The target was an oxidoreductase molybdopterin-binding domain-containing protein from an unclassified Ammoniphilus, and the sequence used may represent a single domain. The binder was a 117-residue nanobody, numbered sequentially rather than by an antibody scheme.

Target sequence: MDWKLCITDPSQEKRIISLEDMERWKDASVPVEDVVPGKQAEAVYLKKIFEELNIPMKNFTQAKVEAEDGFSQQVDRENLETSFLVYKQKGELLTKGFPARLYVPSAPDCLNVKSVVLIELN

Starting nanobody: QVQLQESGGGLVQPGGSLRLSCAASGFISSIRNVRWYRQAPGEEREFVAFILLKYDFTNYADSVKGRFTISRDNGKNTLYLQMNSLKPEDTAVYFCVAGLGGGGQSWGQGTQVTVSS

The site lay mostly on β-strands. It included target residues Cys6, Thr8, Lys14, Ile16, Val117, Leu118 and Glu120, a stretch from Lys64 to Ser72 containing the acidic loop residues Glu68 and Asp69, and the N-terminal Met1, Asp2 and Lys4. The nanobody's CDR1 and CDR3 loops faced the acidic stretch, CDR2 covered the strands, and the framework met the N-terminus.

All structures and binding outcomes were computed, and none was measured. Each mutant was made from the running best, initially the starting nanobody, and compared with it.

The likely effect of p.Arg32Lys/p.Tyr55His was much weaker predicted binding, with no reliable docked structure. In CDR1, Arg32 had formed a salt bridge with target Glu66. In CDR2, Tyr55 had rested against target Thr8 and Leu118 and hydrogen-bonded to Lys14 and Glu120. Lysine kept the charge, whereas histidine offered a smaller ring with less reach, although their effects could not be separated.

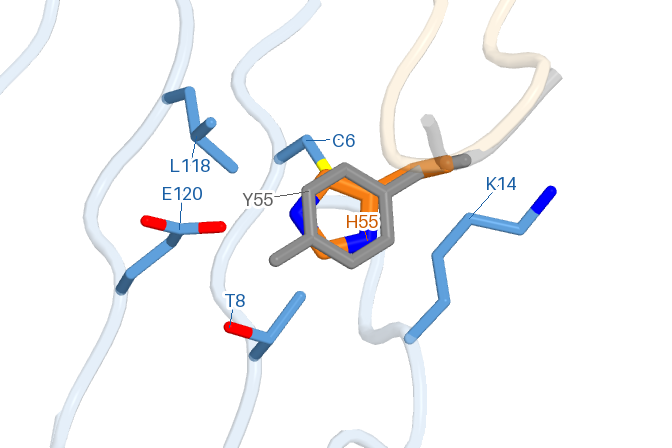
p.Tyr55His overlaid on the earlier pose near target Thr8, Lys14, Leu118 and Glu120, with the old side chain gray, the new one orange and target residues blue. These views use one predicted model apiece and draw its polar contacts as dashes; the text counts only contacts that most of the models share.

Had p.Arg35Ile/p.Asp56Gly/p.Asn59Asp been adopted, the running best would have remained by far the better predicted binder. The mutant found no dependable pose. Arg35 and Asp56 had only grazed the target, but Asn59 of CDR2 had lain against its N-terminus and hydrogen-bonded to the Asp2 backbone. Aspartate lacks the amide hydrogen donor and may have been repelled by target Asp2.

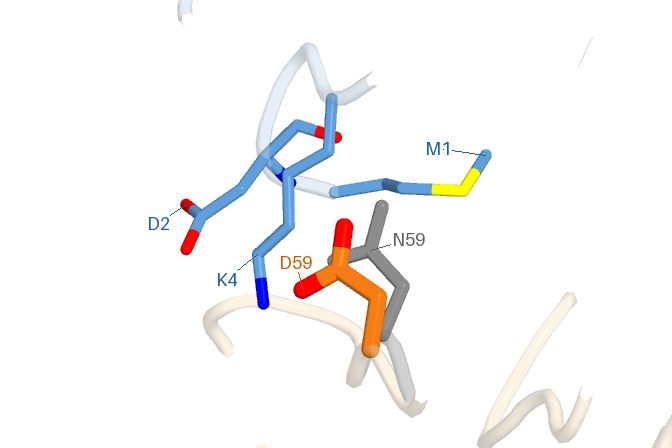
p.Asn59Asp overlaid on the earlier pose near target Met1, Asp2 and Lys4.

The p.Leu52Lys/p.Phe57Trp mutant probably bound far worse, according to the prediction, and its placement was uncertain. Within CDR2, Leu52 had contacted target Leu118, while Phe57 had covered target Lys4, Leu5, Cys6 and Ile16. A charge beside leucine, or a larger ring on the strand, could each have disturbed this largely nonpolar packing.

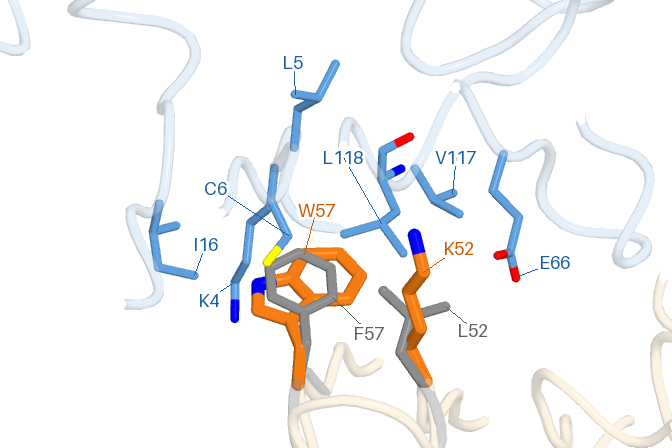
p.Leu52Lys/p.Phe57Trp overlaid on the earlier pose near target Cys6, Ile16 and Leu118.

The p.Phe50Ala/p.Leu52Asp/p.Leu100Phe mutant, set against the running best, was a much weaker predicted binder and could not be docked reliably. Phe50 and Leu52 had met target Val117 and Leu118, respectively, and Leu100 of CDR3 had shared a backbone hydrogen bond with target Asp69. Alanine and aspartate plausibly deprived the hydrophobic patch of its cover.

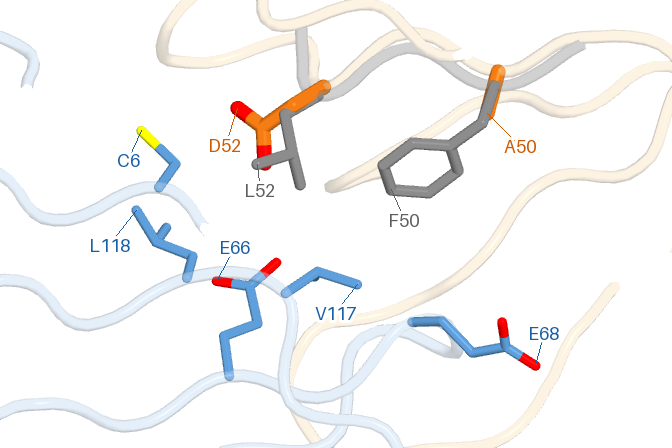
p.Phe50Ala/p.Leu52Asp overlaid on the earlier pose near target Val117 and Leu118.

Our model estimated that p.Asn59Trp/p.Gly101Ser greatly diminished binding, leaving no trustworthy complex. Gly101 of CDR3 had merely brushed target Gly70. The more conspicuous change was at position 59, where a bulky indole may have been unable to reproduce the fit of asparagine against the target's N-terminus.

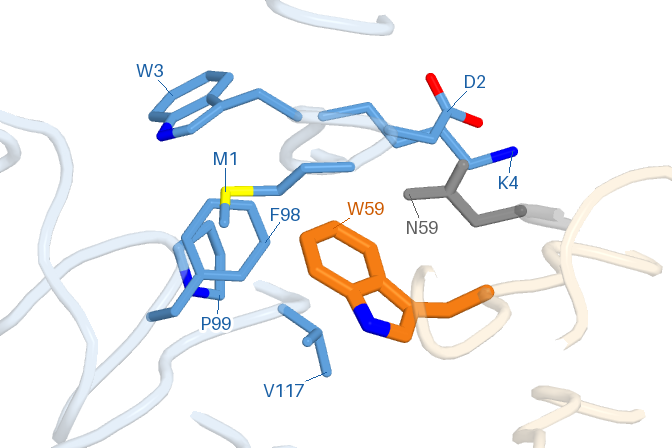
p.Asn59Trp near target Met1, Asp2, Trp3 and Lys4.

Predicted binding by the p.Leu100Gln mutant surpassed that of the running best, which it replaced. The backbone hydrogen bond to target Asp69 was lost, and Gln100 only skimmed Asp69 and Gly70, so the contacts did not explain the gain. A polar side chain may simply have suited the edge of this acidic loop better than leucine.

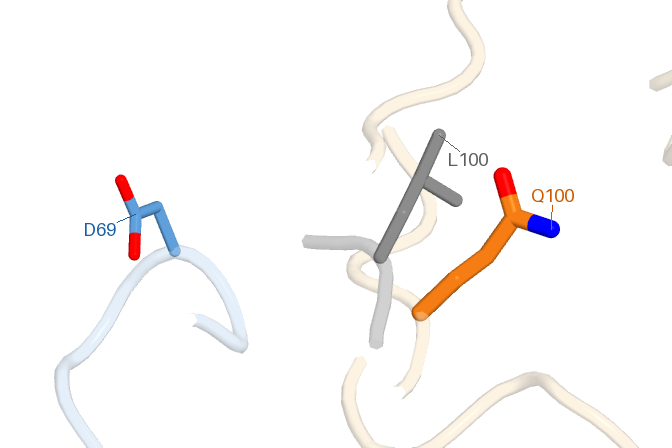
p.Leu100Gln beside target Asp69.

The likely effect of p.Lys54Arg/p.Asp56Glu was weaker predicted binding. In the running best, Lys54 of CDR2 formed a salt bridge with target Glu120 and a hydrogen bond with Gln12. Arginine kept only the salt bridge, while position 56 remained marginal to target Lys14. The lost hydrogen bond may have contributed, suggesting that charge alone was not enough.

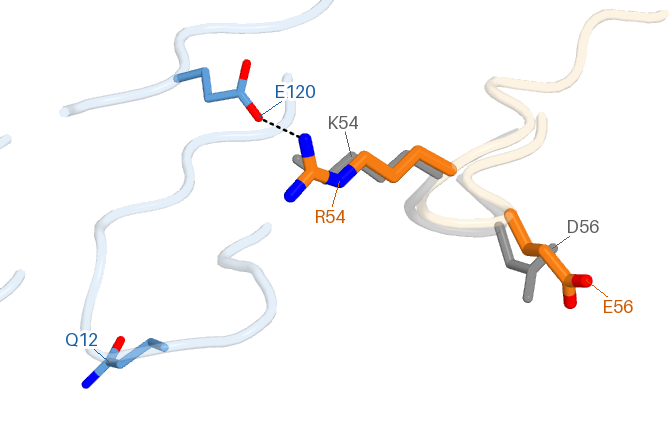
p.Lys54Arg/p.Asp56Glu near target Gln12 and Glu120.

With p.Lys54Gly/p.Phe57Trp/p.Gly104Asp in place, the running best was expected to remain much the better binder. No convincing pose emerged. Glycine removed the side chain that had reached target Gln12 and Glu120, tryptophan again enlarged position 57, and Asp104 brought a negative charge to CDR3 near target Asp69. Any of these could have been costly.

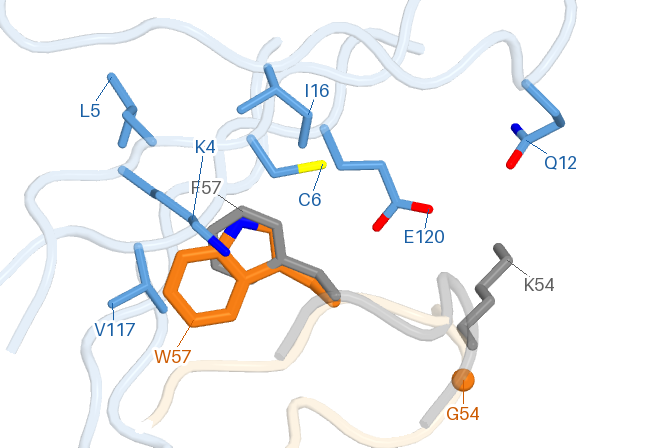
p.Lys54Gly/p.Phe57Trp near target Cys6, Gln12, Ile16 and Glu120.

The p.Arg32Glu/p.Phe50Asp/p.Phe57Trp mutant probably bound far worse, as modelled, and lacked a credible pose. Arg32 had been paired with target Glu66 and Glu120, so glutamate presumably turned attraction into repulsion. Asp50 also put a charge where phenylalanine had covered target Val117. Tryptophan at 57 again appeared only alongside other disruptive changes, leaving its own effect unknown.

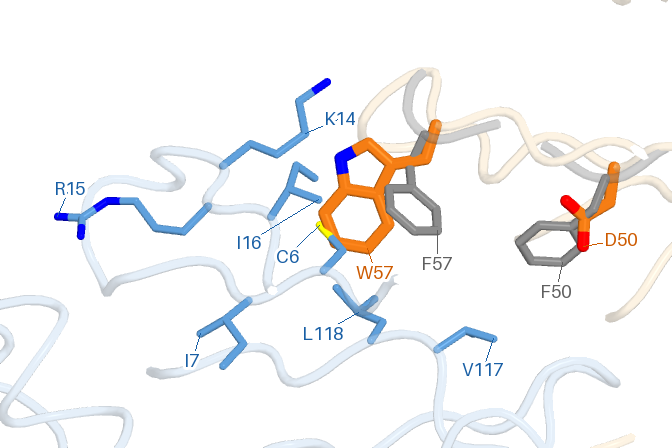
p.Phe50Asp/p.Phe57Trp overlaid on the earlier pose near target Cys6, Ile16 and Val117.

The p.Gly102Glu/p.Gly104Arg mutant, set against the running best, was a roughly equivalent predicted binder and was not retained. Both CDR3 glycines had been peripheral. Glu102 gained a backbone hydrogen bond with target Gly70, but Arg104 formed no salt bridge with the nearby target Asp69. This part of the loop seemed to accept large side chains without making much use of them.

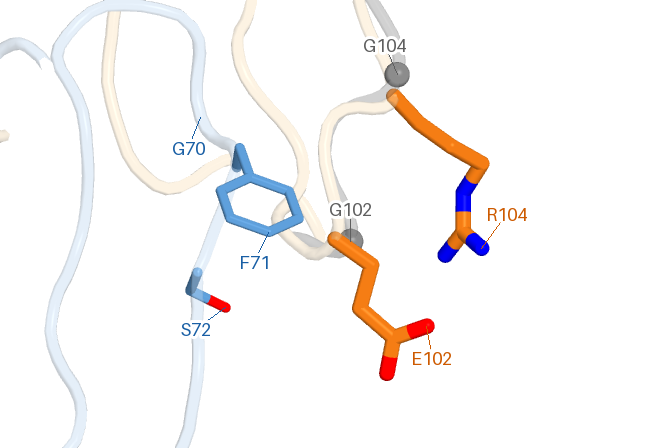
p.Gly102Glu/p.Gly104Arg near target Gly70, Phe71 and Ser72.

Our model estimated that p.Phe50Asp/p.Asp56Glu/p.Phe57Arg sharply diminished binding, and it could not settle on a complex. Asp56 had hardly engaged the target, but both phenylalanines had covered nonpolar surface, at target Val117 and around Cys6 and Ile16. Burying charges there was probably unfavorable, and Arg57 may also have been repelled by target Lys4.

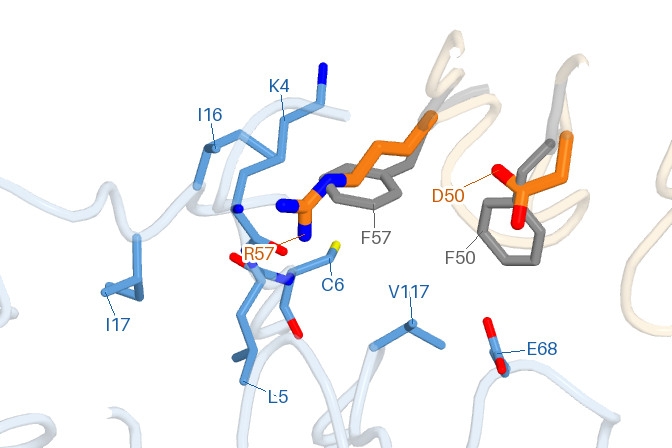
p.Phe50Asp/p.Phe57Arg overlaid on the earlier pose near target Lys4, Cys6, Ile16 and Val117.

Predicted binding by the p.Phe57Val/p.Gly101Thr/p.Gly104Arg mutant exceeded that of the running best, and all three mutations were carried forward. Val57 retained contact with target Cys6 and Ile16 but gave up Lys4 and Leu5, and binder Asn59 also lost its packing against Lys4. Thr101 and Arg104 stayed peripheral, while binder Gly102 gained a backbone hydrogen bond with target Gly70. No single mutation could be credited, but an aromatic ring at 57 was evidently dispensable.

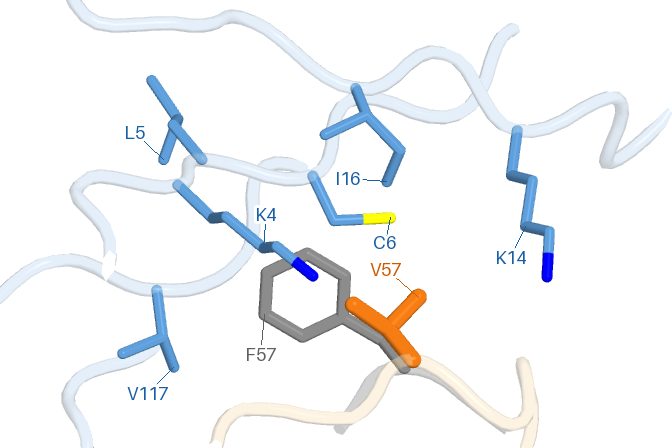
p.Phe57Val near target Lys4, Leu5, Cys6 and Ile16.

The likely effect of p.Tyr55His/p.Gly99Arg/p.Gly102Ala was much weaker predicted binding, without a well-defined pose. Tyr55 had spanned target Thr8, Lys14, Leu118 and Glu120. This second loss involving histidine pointed to a need for a larger ring. However, Arg99 near target Asp69, or Ala102 at the backbone link to target Gly70, might also have altered CDR3.

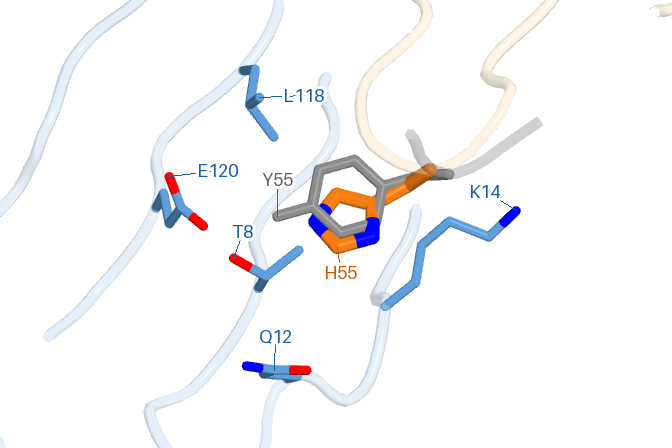
p.Tyr55His near target Thr8, Lys14, Leu118 and Glu120.

Once p.Arg35Lys/p.Asp56Gln/p.Gly102Leu was introduced, the running best was outperformed in predicted binding, and this mutant took its place. Arg35 of CDR1 had only approached the acidic loop, whereas Lys35 formed a salt bridge with target Glu68. Gln56 remained marginal, Leu102 lost the backbone bond to target Gly70, and binder Arg32 lost its salt bridge with target Glu120. The new ion pair was a plausible source of the gain, but was not tested alone.

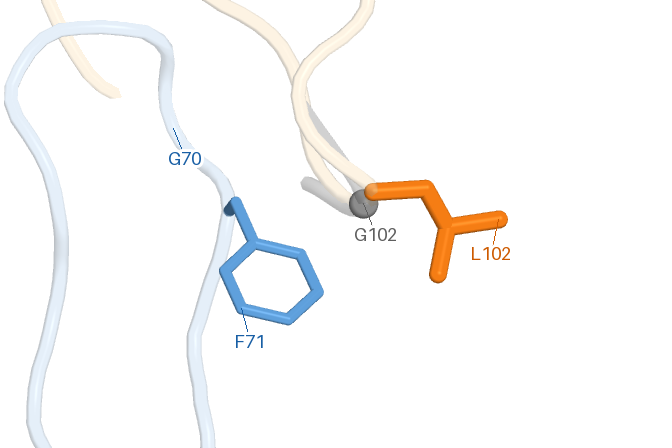
p.Gly102Leu beside target Gly70 and Phe71.

The p.Ile28Thr/p.Gln100Leu mutant probably bound worse, by the model's estimate. Position 28 in CDR1 had no persistent target contact before or after, and either residue at 100 only grazed target Asp69, Gly70 and Phe71. The contacts offered no explanation, although the result agreed with the earlier preference for glutamine over leucine.

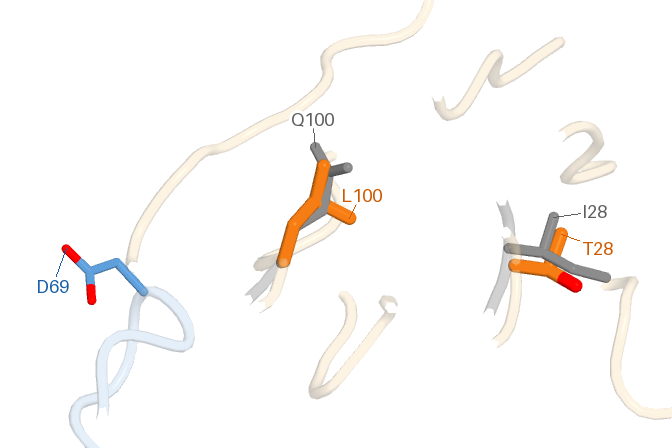
p.Ile28Thr/p.Gln100Leu, shown with target Asp69.

The p.Val57Glu/p.Asn59Asp/p.Gln105Asp mutant, set against the running best, was a far weaker predicted binder with no secure placement. Val57 had contacted target Cys6 and Ile16, Asn59 target Met1 and Asp2, and Gln105 of CDR3 target Asp69. The mutations thus placed carboxylates against a nonpolar patch and beside target aspartates, all plausibly unfavorable settings.

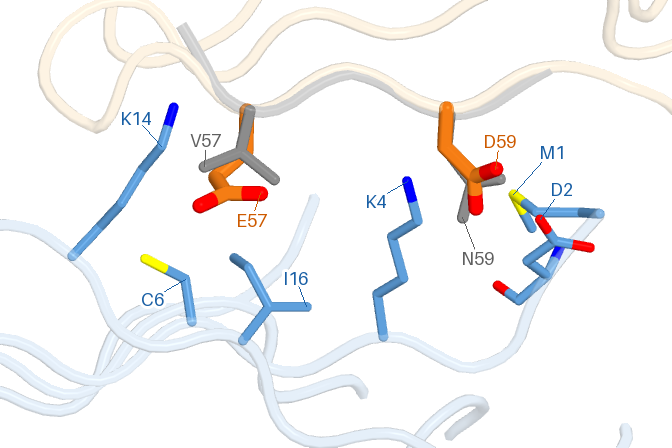
p.Val57Glu/p.Asn59Asp overlaid on the earlier pose near target Met1, Asp2, Cys6 and Ile16.

Our model estimated that p.Arg32Asn/p.Tyr55Trp boosted binding, and both mutations were kept. Asn32 still lay against target Glu66, hydrogen-bonded to the Gly70 backbone, and removed a positive charge from beside target Lys64. Trp55 preserved the tyrosine's contacts, including the hydrogen bonds to target Lys14 and Glu120, and extended its packing to Gln12. Binder Gln100 and Thr101 also gained backbone hydrogen bonds with target Phe71 and Ser72, respectively, a strand-like pairing. Either mutation, or both, could have accounted for the improvement.

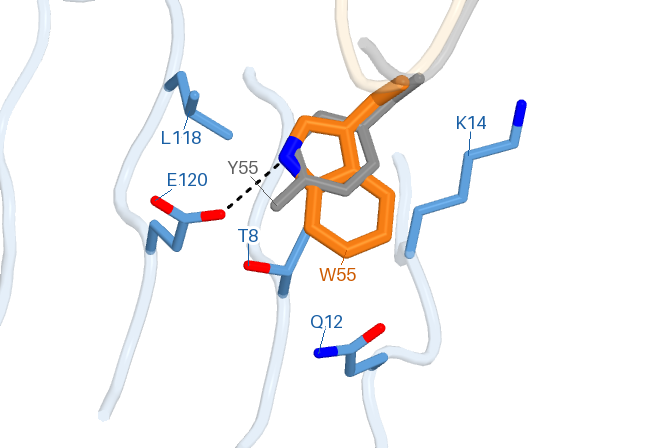
p.Tyr55Trp near target Thr8, Gln12, Lys14, Leu118 and Glu120.

This mutant was the best design overall, with a confidently modelled interface and far better predicted binding than the starting nanobody. It carried p.Arg32Asn/p.Arg35Lys/p.Tyr55Trp/p.Asp56Gln/p.Phe57Val/p.Leu100Gln/p.Gly101Thr/p.Gly102Leu/p.Gly104Arg.

Final nanobody: QVQLQESGGGLVQPGGSLRLSCAASGFISSINNVKWYRQAPGEEREFVAFILLKWQVTNYADSVKGRFTISRDNGKNTLYLQMNSLKPEDTAVYFCVAGQTLGRQSWGQGTQVTVSS

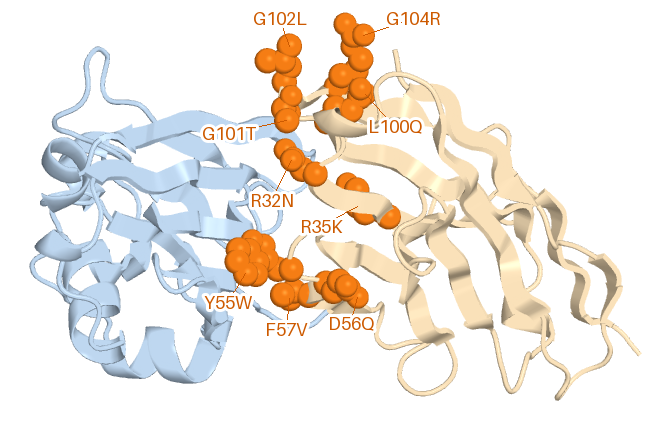
The final complex, with the target pale blue, the binder pale orange and side chains that differ from the start shown as orange spheres.

Taken together, the predictions favored an interface centered on CDR2. They favored a large aromatic residue at binder position 55, over target Thr8, Leu118 and Glu120, and nonpolar residues at 50 and 57, against target Val117, Cys6 and Ile16, with valine sufficient at 57. Lys54 paired with target Glu120, and Asn59 held the target's N-terminus alongside framework Phe47 and Lys65. Along the acidic stretch, the preferred design used lysine at 35 opposite target Glu68, neutral amides at 32, 33, 100 and 105, and backbone pairing of CDR3 with target Phe71 and Ser72. Binder positions 56, 102 and 104 accepted varied side chains.

The predictions disfavored charges at binder positions 50, 52 and 57, acids facing target Asp2, Glu66 or Asp69, histidine at 55, tryptophan at 57 or 59, and replacement of Lys54. Because only p.Leu100Gln was tested alone, the other preferences were inferred from mutations made in combination.